# Antibody variants against a regulator of ribonuclease activity B domain-containing protein

The target was a regulator of ribonuclease activity B domain-containing protein from Alphaproteobacteria: MSLFEDNATILRKIESDGNDLGSPRSIDFCHIFPDKISADAFAQVAETEGFAIAVEEVERETNPWDVTVSKEMTPTCSAITDTEERLDALARSYQGRADGWGFFNV

The starting antibody Fv, numbered sequentially along each chain, was: VH: EVQLVQSGAEVKKPGASVKVSCKASGYAFLLYNMHWVRQAPGQGLEWIGYIRTFNGTTTYRRKFQGRVTMTADTSTSTVYMELSSLRSEDTAVYYCARSQSRPHFFDYWGQGTLVTVSS VL: DVQVTQSPSSLSASVGDRVTITCRSSQSLLDSFGINRLSWYLHKPGKAPQLLIYEASNRASGVPDRFSGSGSGTDFTLTISSLQPEDFATYYCQQSRKYPLTFGQGTKVEIK

The two are predicted to dock like this:
């Protein structure tokens, strides 16, 4: 099953639970990294692309650096999937990877 | 309305394991993380760890690493916390608590599950 | 680990009193977005904790306006402007700037 199909299934569930997906909202895209230097490098690039940034160290045995990047968008399947794929590719170029996405209900 | 309903009280012997459930309703389960926090008798609140419900990624406080396992069942909107190799000092009320993906404040809490460990 | 320490550990007060509780952090709780990652909870025996304040100064939904939070960086304050009978409880601050998430030791507010 493709990432698009996975996200479509998730968004259908979110909508069936009573959430409005037709309005813009801040979407969080999460990423994990092996060290602070890699996390900071990813965060700097994401910031130049208009994302709001949060970098946090967590107690995890591997990849203990979380980077959440956030941008306001209408949560369509294509917008989320395209953003997730691009950020994952960027994260992997800094030895990290995508770790999911989410948003607060409006 | 948002609700987090936990499983009932447990009495266990040292060395056993306990698995506490937390069933969520009234919100989009996959958009929120679930944390576990405990309070031992006469003590303050202690954070144990959390699970990201949409992909199962977990983060545990170091003192519990190796003894705690958190899982999520998206089909029932339920999170589980299993704590193994129980000791008397694990006697506590265990709470599940919801947070958004970024700010780690807990806007809704379960009613609590008392786990008593005694011989 | 980031430690947060509350003061006082307990206090006695009368209905109508202004109550102030402080929370000090061993490290700055200000994140890269300029957000102070500190929250306040109310906890009564036998009940779940209840969120009062998030991000240092924002009241959670349904929390009366007699509760307010202030402070930045390492020093934070919860204020109850006019104490009500239902406010007798233990109050906790909690930092979420760094893992592990940590709570203050609690401040018990008792009726005089």
């Amino acid at each position: 099953m493709s990432l698009f199909e996975d996200n479509a299934t998730i968004l259908r569930k979110i909508e069936s639970d009573g959430n409005d997906l037709g309005s813009p909202r801040s979407i969080d895209f999460c990423h994990i990294f092996p060290d602070k230097i890699s996390a900071d490098a990813f965060a700097q690039v994401a910031e130049t692309e208009g994302f709001a940034i949060a970098v946090e160290e967590v107690e995890r045995e591997t990849n203990p650096w979380d980077v959440t990047v956030s941008k306001e968008m209408t949560p369509t399947c294509s917008a989320i999937t395209d953003t997730e794929e691009r950020l994952d590719a960027l994260a992997r170029s800094y030895q990290g990877r995508a770790d999911g996405w989410g948003f607060f209900n409006v | 309305e948002v609700q987090l309903v936990q499983s009932g009280a447990e009495v266990k012997k040292p060395g056993a394991s306990v698995k506490v459930s937390c069933k969520a309703s009234g919100y989009a389960f996959l958009l929120y993380n679930m944390h576990w926090v405990r309070q031992a008798p006469g003590q303050g609140l202690e954070w144990i760890g959390y699970i990201r419900t949409f992909n199962g990624t977990t983060t545990y406080r170091r003192k519990f690493q190796g003894r705690v396992t958190m899982t999520a069942d998206t089909s029932t909107s339920t999170v589980y916390m299993e704590l193994s190799s129980l000791r008397s000092e694990d006697t506590a009320v265990y709470y599940c608590a919801r947070s958004q993906s970024r700010p780690h404040f807990f806007d809704y809490w379960g009613q609590g599950t008392l786990v008593t460990v005694s011989s | 680990d980031v430690q947060v320490t509350q003061s006082p550990s307990s206090l006695s007060a009368s209905v109508g009193d202004r109550v102030t509780i402080t929370c000090r952090s061993s490290q700055s709780l200000l994140d890269s977005f300029g957000i102070n990652r500190l929250s306040w909870y109310l906890h009564k025996p036998g009940k779940a904790p209840q969120l009062l304040i998030y991000e240092a100064s924002n009241r959670a939904s349904g929390v009366p306006d007699r509760f307010s939070g202030s402070g930045s960086g390492t020093d934070f304050t919860l204020t109850i402007s006019s104490l009500q009978p239902e406010d007798f409880a233990t109050y906790y601050c909690q930092q979420s700037r760094k893992y592990p998430l940590t709570f203050g030791q609690g401040t018990k507010v008792e009726i005089k």

All structures and binding outcomes here were predicted by computer, not measured.

## 1. Heavy R52H and S101N

Heavy R52, in CDR-H2, touched target C30 and formed salt bridges with target D66 and D99, while heavy S101, in CDR-H3, hydrogen-bonded to target D28. Computed binding went down with these replacements, leaving the starting design as the incumbent. The mutant could not be placed reliably, so lost charge pairing was only a plausible explanation.

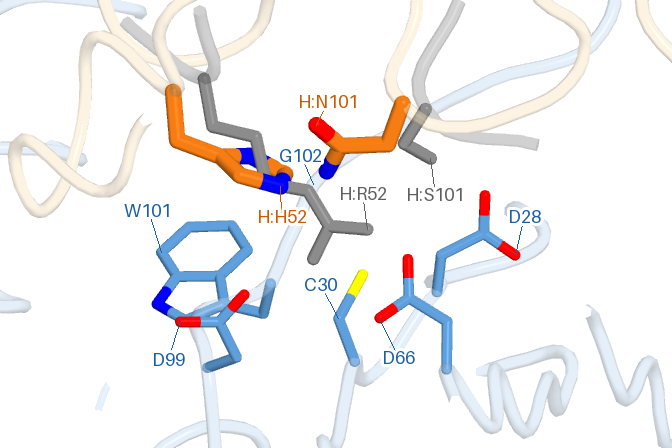
Heavy R52H and S101N (old side chains gray, new orange) with target D28, C30, D66 and D99 (blue). Dashes in these pictures mark polar contacts in a single prediction; only those that persist from model to model count as bonds in the text.

## 2. Heavy F54Q

Heavy F54, in CDR-H2, rested against target G100. With glutamine, the modelled interaction got much stronger, and this mutant became the incumbent. Heavy Q54 kept that contact, reached target I10 and hydrogen-bonded to the target W101 backbone, probably satisfying a polar group that phenylalanine could not. Elsewhere, light R37 gained a salt bridge with target E56.

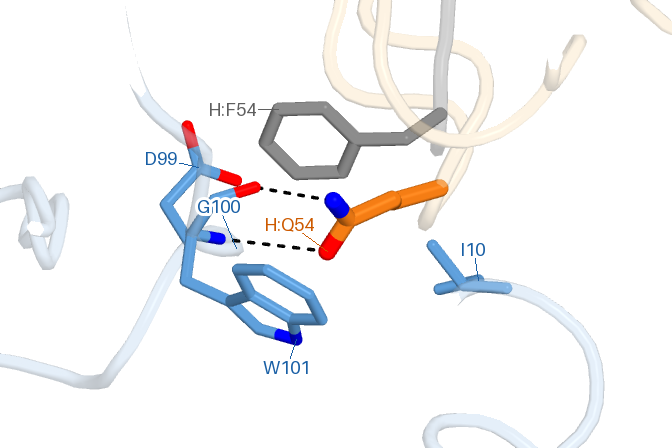
Heavy F54Q with target I10, G100 and W101.

## 3. Heavy Y32F and light S96R

Heavy Y32, in CDR-H1, had no consistent target partner, and light S96, in CDR-L3, only grazed target E56. The pair was predicted to be harmful and was dropped. Neither new residue engaged the target consistently, so the contacts did not explain the decline.

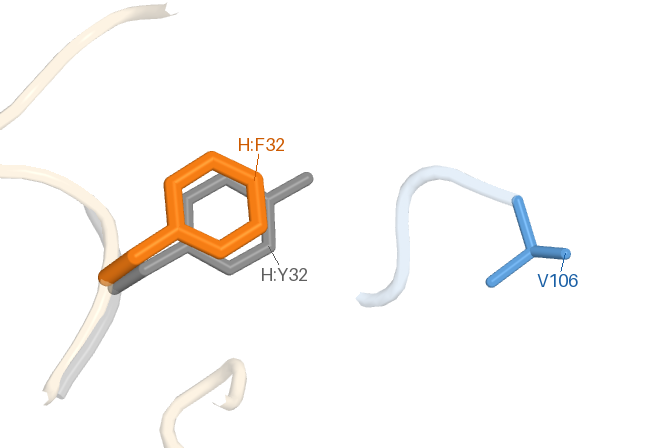
Heavy Y32F with target V106.

## 4. Heavy A28T and light Y99H

Heavy A28, in CDR-H1, touched the target's helical K13 and I14, and its backbone hydrogen-bonded to target D17. Light Y99, in CDR-L3, lay against target V58. Computed binding went up, and both replacements were carried forward.

Those contacts survived. Heavy T28 added another hydrogen bond to target D17, while light H99 reached target E59 and bonded to its backbone. Either added polar interaction could have contributed.

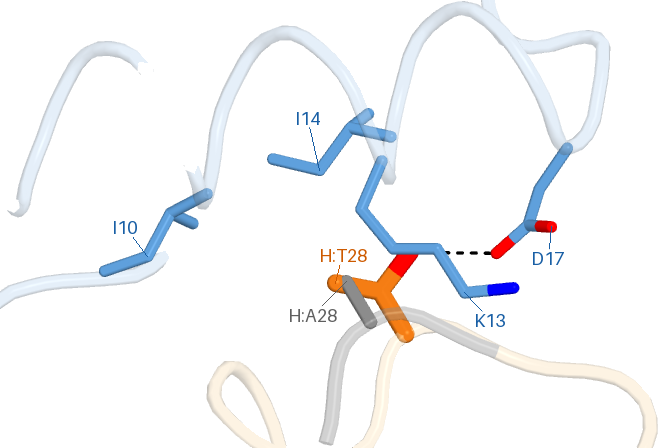
Heavy A28T with target K13, I14 and D17.

## 5. Heavy R52N and light P100G

In the incumbent, heavy R52 touched target C30 and held target D99 by both charge and backbone. Light P100, in CDR-L3, leaned on target E59. The modelled interaction got much weaker, and the incumbent stayed. Asparagine kept only the hydrogen bond to the target D99 backbone, while glycine scarcely reached the target. The missing salt bridge, a looser CDR-L3 or both may have been responsible.

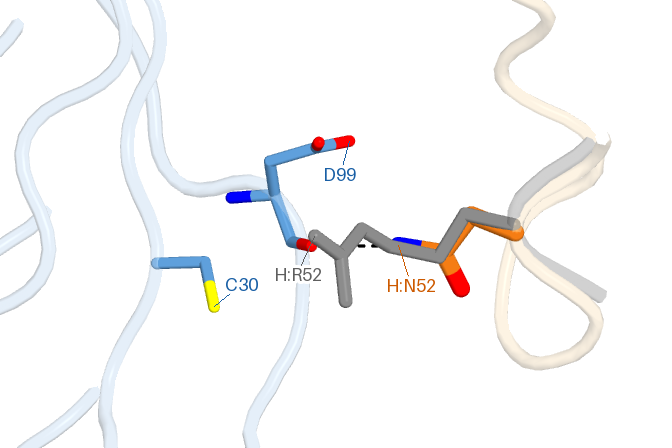
Heavy R52N with target C30 and D99.

## 6. Heavy T59R and Q100L

Heavy T59, in CDR-H2, touched target V58 and E59 and hydrogen-bonded to target R60. Heavy Q100, in CDR-H3, met target F104 and bonded to the target N105 backbone. These replacements were expected to hurt greatly and were discarded.

Heavy R59 formed salt bridges with target D66 and D99 but sat near the positive target R60. Heavy L100 touched target V106 instead of glutamine's partners. Repulsion and lost hydrogen bonds probably outweighed the new bridges.

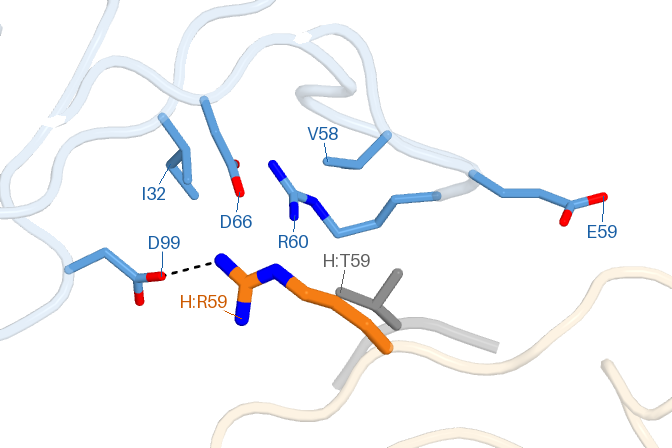
Heavy T59R with target R60, D66 and D99.

## 7. Heavy L31M

Heavy L31, in CDR-H1, nestled among target I10, I14, W101 and F103. Computed binding stayed about level, so the incumbent kept leucine. Methionine retained the first three partners and exchanged target F103 for G102, suggesting that a similarly sized hydrophobic side chain could serve about as well.

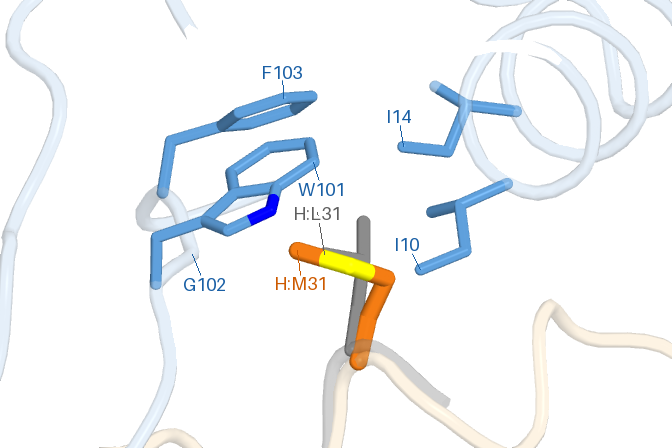
Heavy L31M with target I10, I14, W101, G102 and F103.

## 8. Heavy Q100F and light R37Y

Heavy Q100 engaged target F104 and the N105 backbone, while light R37, in CDR-L1, paired with target E56. Computed binding went down sharply, and neither replacement was kept. Phenylalanine merely brushed target F103 and N105, and tyrosine found no lasting partner. The rings apparently could not stand in for an amide's hydrogen bond and a positive charge, even though heavy R102 picked up target E56.

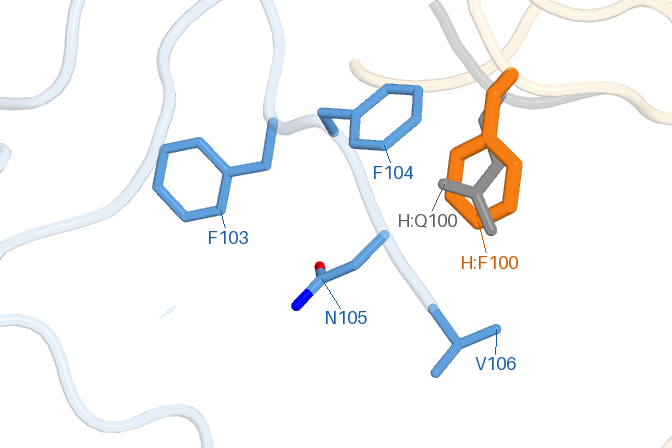
Heavy Q100F with target F103, F104 and N105.

## 9. Heavy L30I

Heavy L30, in CDR-H1, touched target I10. Isoleucine was predicted to be harmful, so leucine remained. The new side chain still met target I10, but heavy L31 lost that residue, and heavy T28 lost its contact with target K13 and its backbone bond to target D17. Branching closer to the backbone may have shifted the loop.

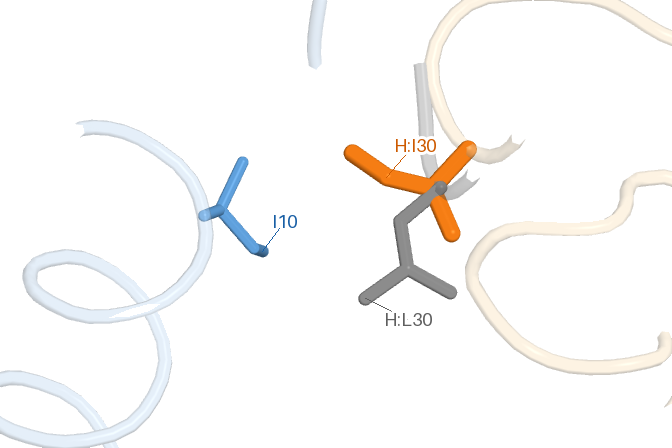
Heavy L30I with target I10.

## 10. Heavy L30W and light R37A

Heavy L30 sat against target I10, and light R37 formed the salt bridge with target E56. The modelled interaction got weaker, leaving the incumbent in place. Tryptophan reached both target I10 and W101, but neighboring CDR-H1 contacts slipped as they had with isoleucine, and alanine could not keep the bridge. Either change could have accounted for the decline.

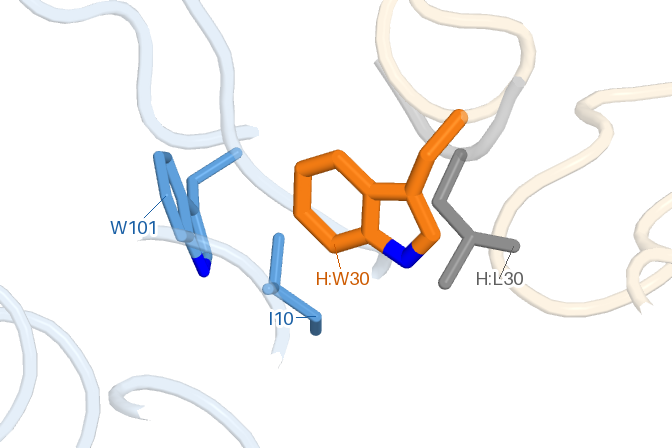
Heavy L30W with target I10 and W101.

## 11. Heavy R52L and R102Q

Heavy R52 paired with target D99, while heavy R102, in CDR-H3, formed a salt bridge with target D28 and a hydrogen bond with target S70. Replacing both was predicted to be very harmful, and the mutant was set aside. Leucine hardly reached target D99, and glutamine bonded to target T68 instead. The likely cost was leaving two acidic strand residues without their positive partners.

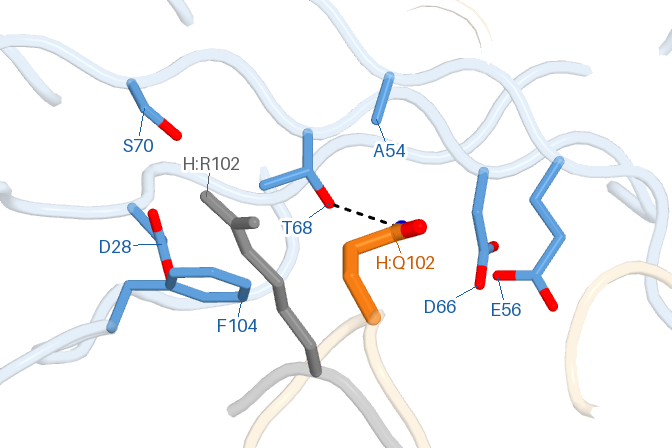
Heavy R102Q with target D28, T68 and S70.

## 12. Heavy T57Y and light H99L

Heavy T57, in CDR-H2, touched target R60 and hydrogen-bonded to target D99. Light H99 lay against target V58 and E59, bonding to the latter's backbone. Computed binding went far down, and the incumbent held. No dependable structure of the complex emerged, so crowding by tyrosine and leucine's inability to make that bond remained conjectures.

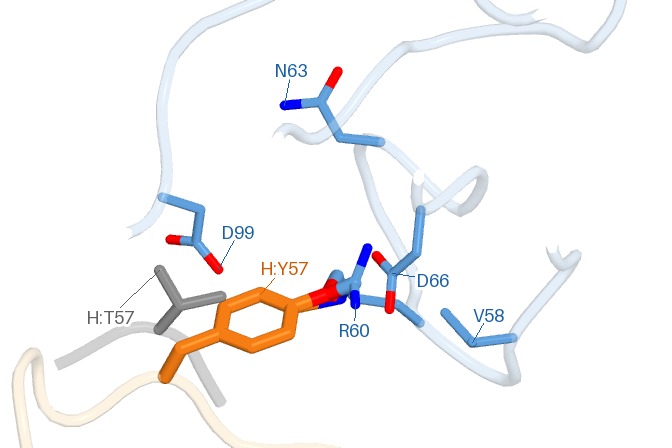
Heavy T57Y with target R60, D66 and D99.

## 13. Heavy T28L

Heavy T28 contacted target K13 and I14 and hydrogen-bonded to target D17 through both backbone and side chain. Leucine was expected to hurt and was not adopted. It kept only target I14, suggesting that a small hydroxyl-bearing residue suited this partly charged helix better than a larger hydrophobic one.

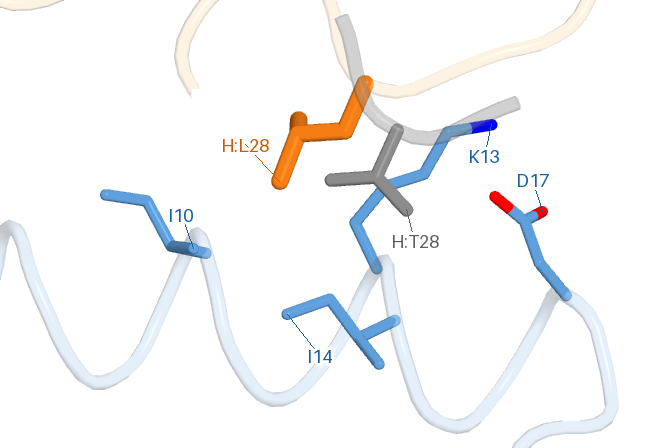
Heavy T28L with target K13, I14 and D17.

## 14. Heavy L31H and S101T

Heavy L31 touched target I10, I14, W101 and F103, while heavy S101 hydrogen-bonded to target D28 and met target G102. The modelled interaction got stronger, making this mutant the incumbent.

Histidine retained target I14 and F103 and added a hydrogen bond to the F103 backbone. Threonine kept target G102 but lost D28. Heavy T28 and light S32 also gained bonds to the backbones of target K13 and I53, respectively. These bonds perhaps outweighed the losses, though neither replacement was tested alone.

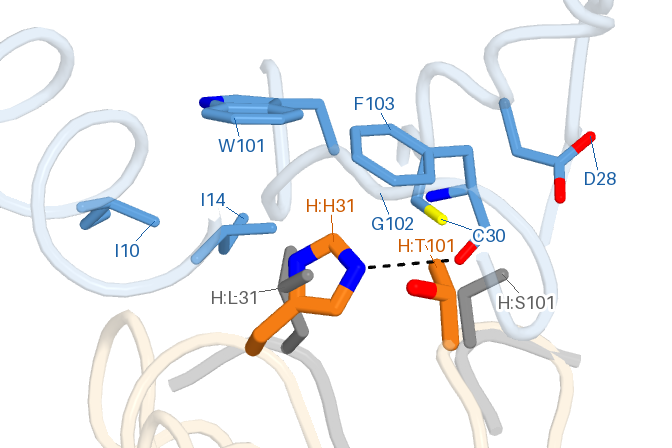
Heavy L31H and S101T with target I14, D28, G102 and F103.

## 15. Heavy R52I and light R37Y

Heavy R52 and light R37 formed salt bridges with target D99 and E56, respectively. Computed binding went down steeply, and both arginines stayed. The mutant's position on the target was too uncertain to assign contacts, but removing positive charges from opposite an acidic surface was a likely cause.

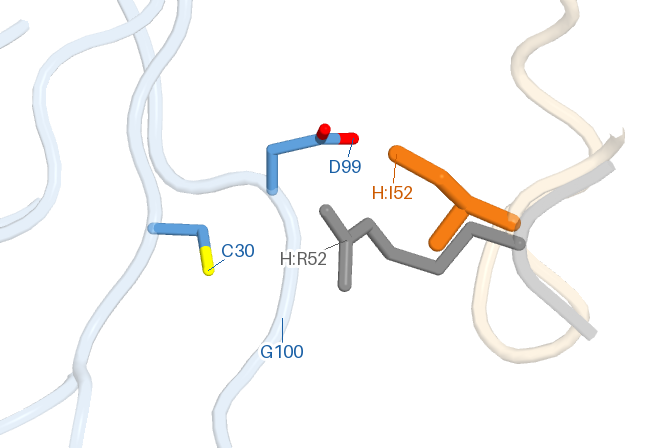
Heavy R52I, laid onto the incumbent's pose, with target C30, D99 and G100.

## What the predictions favored

The best design carried heavy A28T, L31H, F54Q and S101T with light Y99H, and its predicted binding was far stronger than the start's: VH: EVQLVQSGAEVKKPGASVKVSCKASGYTFLHYNMHWVRQAPGQGLEWIGYIRTQNGTTTYRRKFQGRVTMTADTSTSTVYMELSSLRSEDTAVYYCARSQTRPHFFDYWGQGTLVTVSS VL: DVQVTQSPSSLSASVGDRVTITCRSSQSLLDSFGINRLSWYLHKPGKAPQLLIYEASNRASGVPDRFSGSGSGTDFTLTISSLQPEDFATYYCQQSRKHPLTFGQGTKVEIK

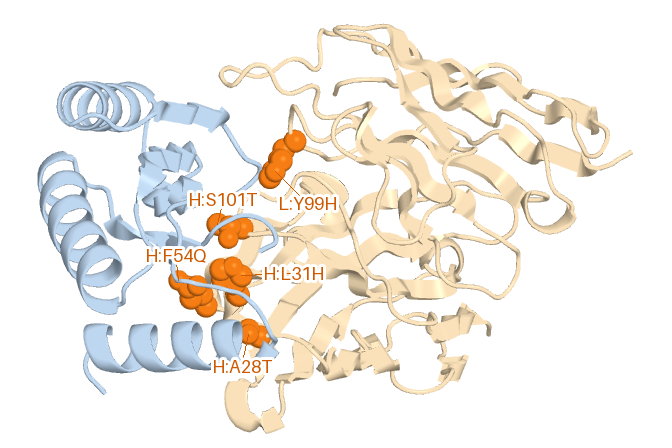
The final complex, with the target pale blue, the binder pale orange and side chains differing from the start as orange spheres.

The predictions favored arginines at heavy 52, heavy 102 and light 37, facing target D99, D28 and E56, although none was replaced alone. They also favored polar side chains that reached target backbone: glutamine at heavy 54 most clearly and, on evidence from paired replacements, glutamine at heavy 100 and histidines at heavy 31 and light 99. Compact threonines at heavy 28, 57 and 59 bonded to target D17, D99 and R60, while leucine suited heavy 30 beside target I10.

The modelled results argued against neutralizing those arginines, adding positive charge beside target R60, disturbing CDR-H1 at heavy 30, or trading hydrogen-bonding side chains for hydrophobic bulk.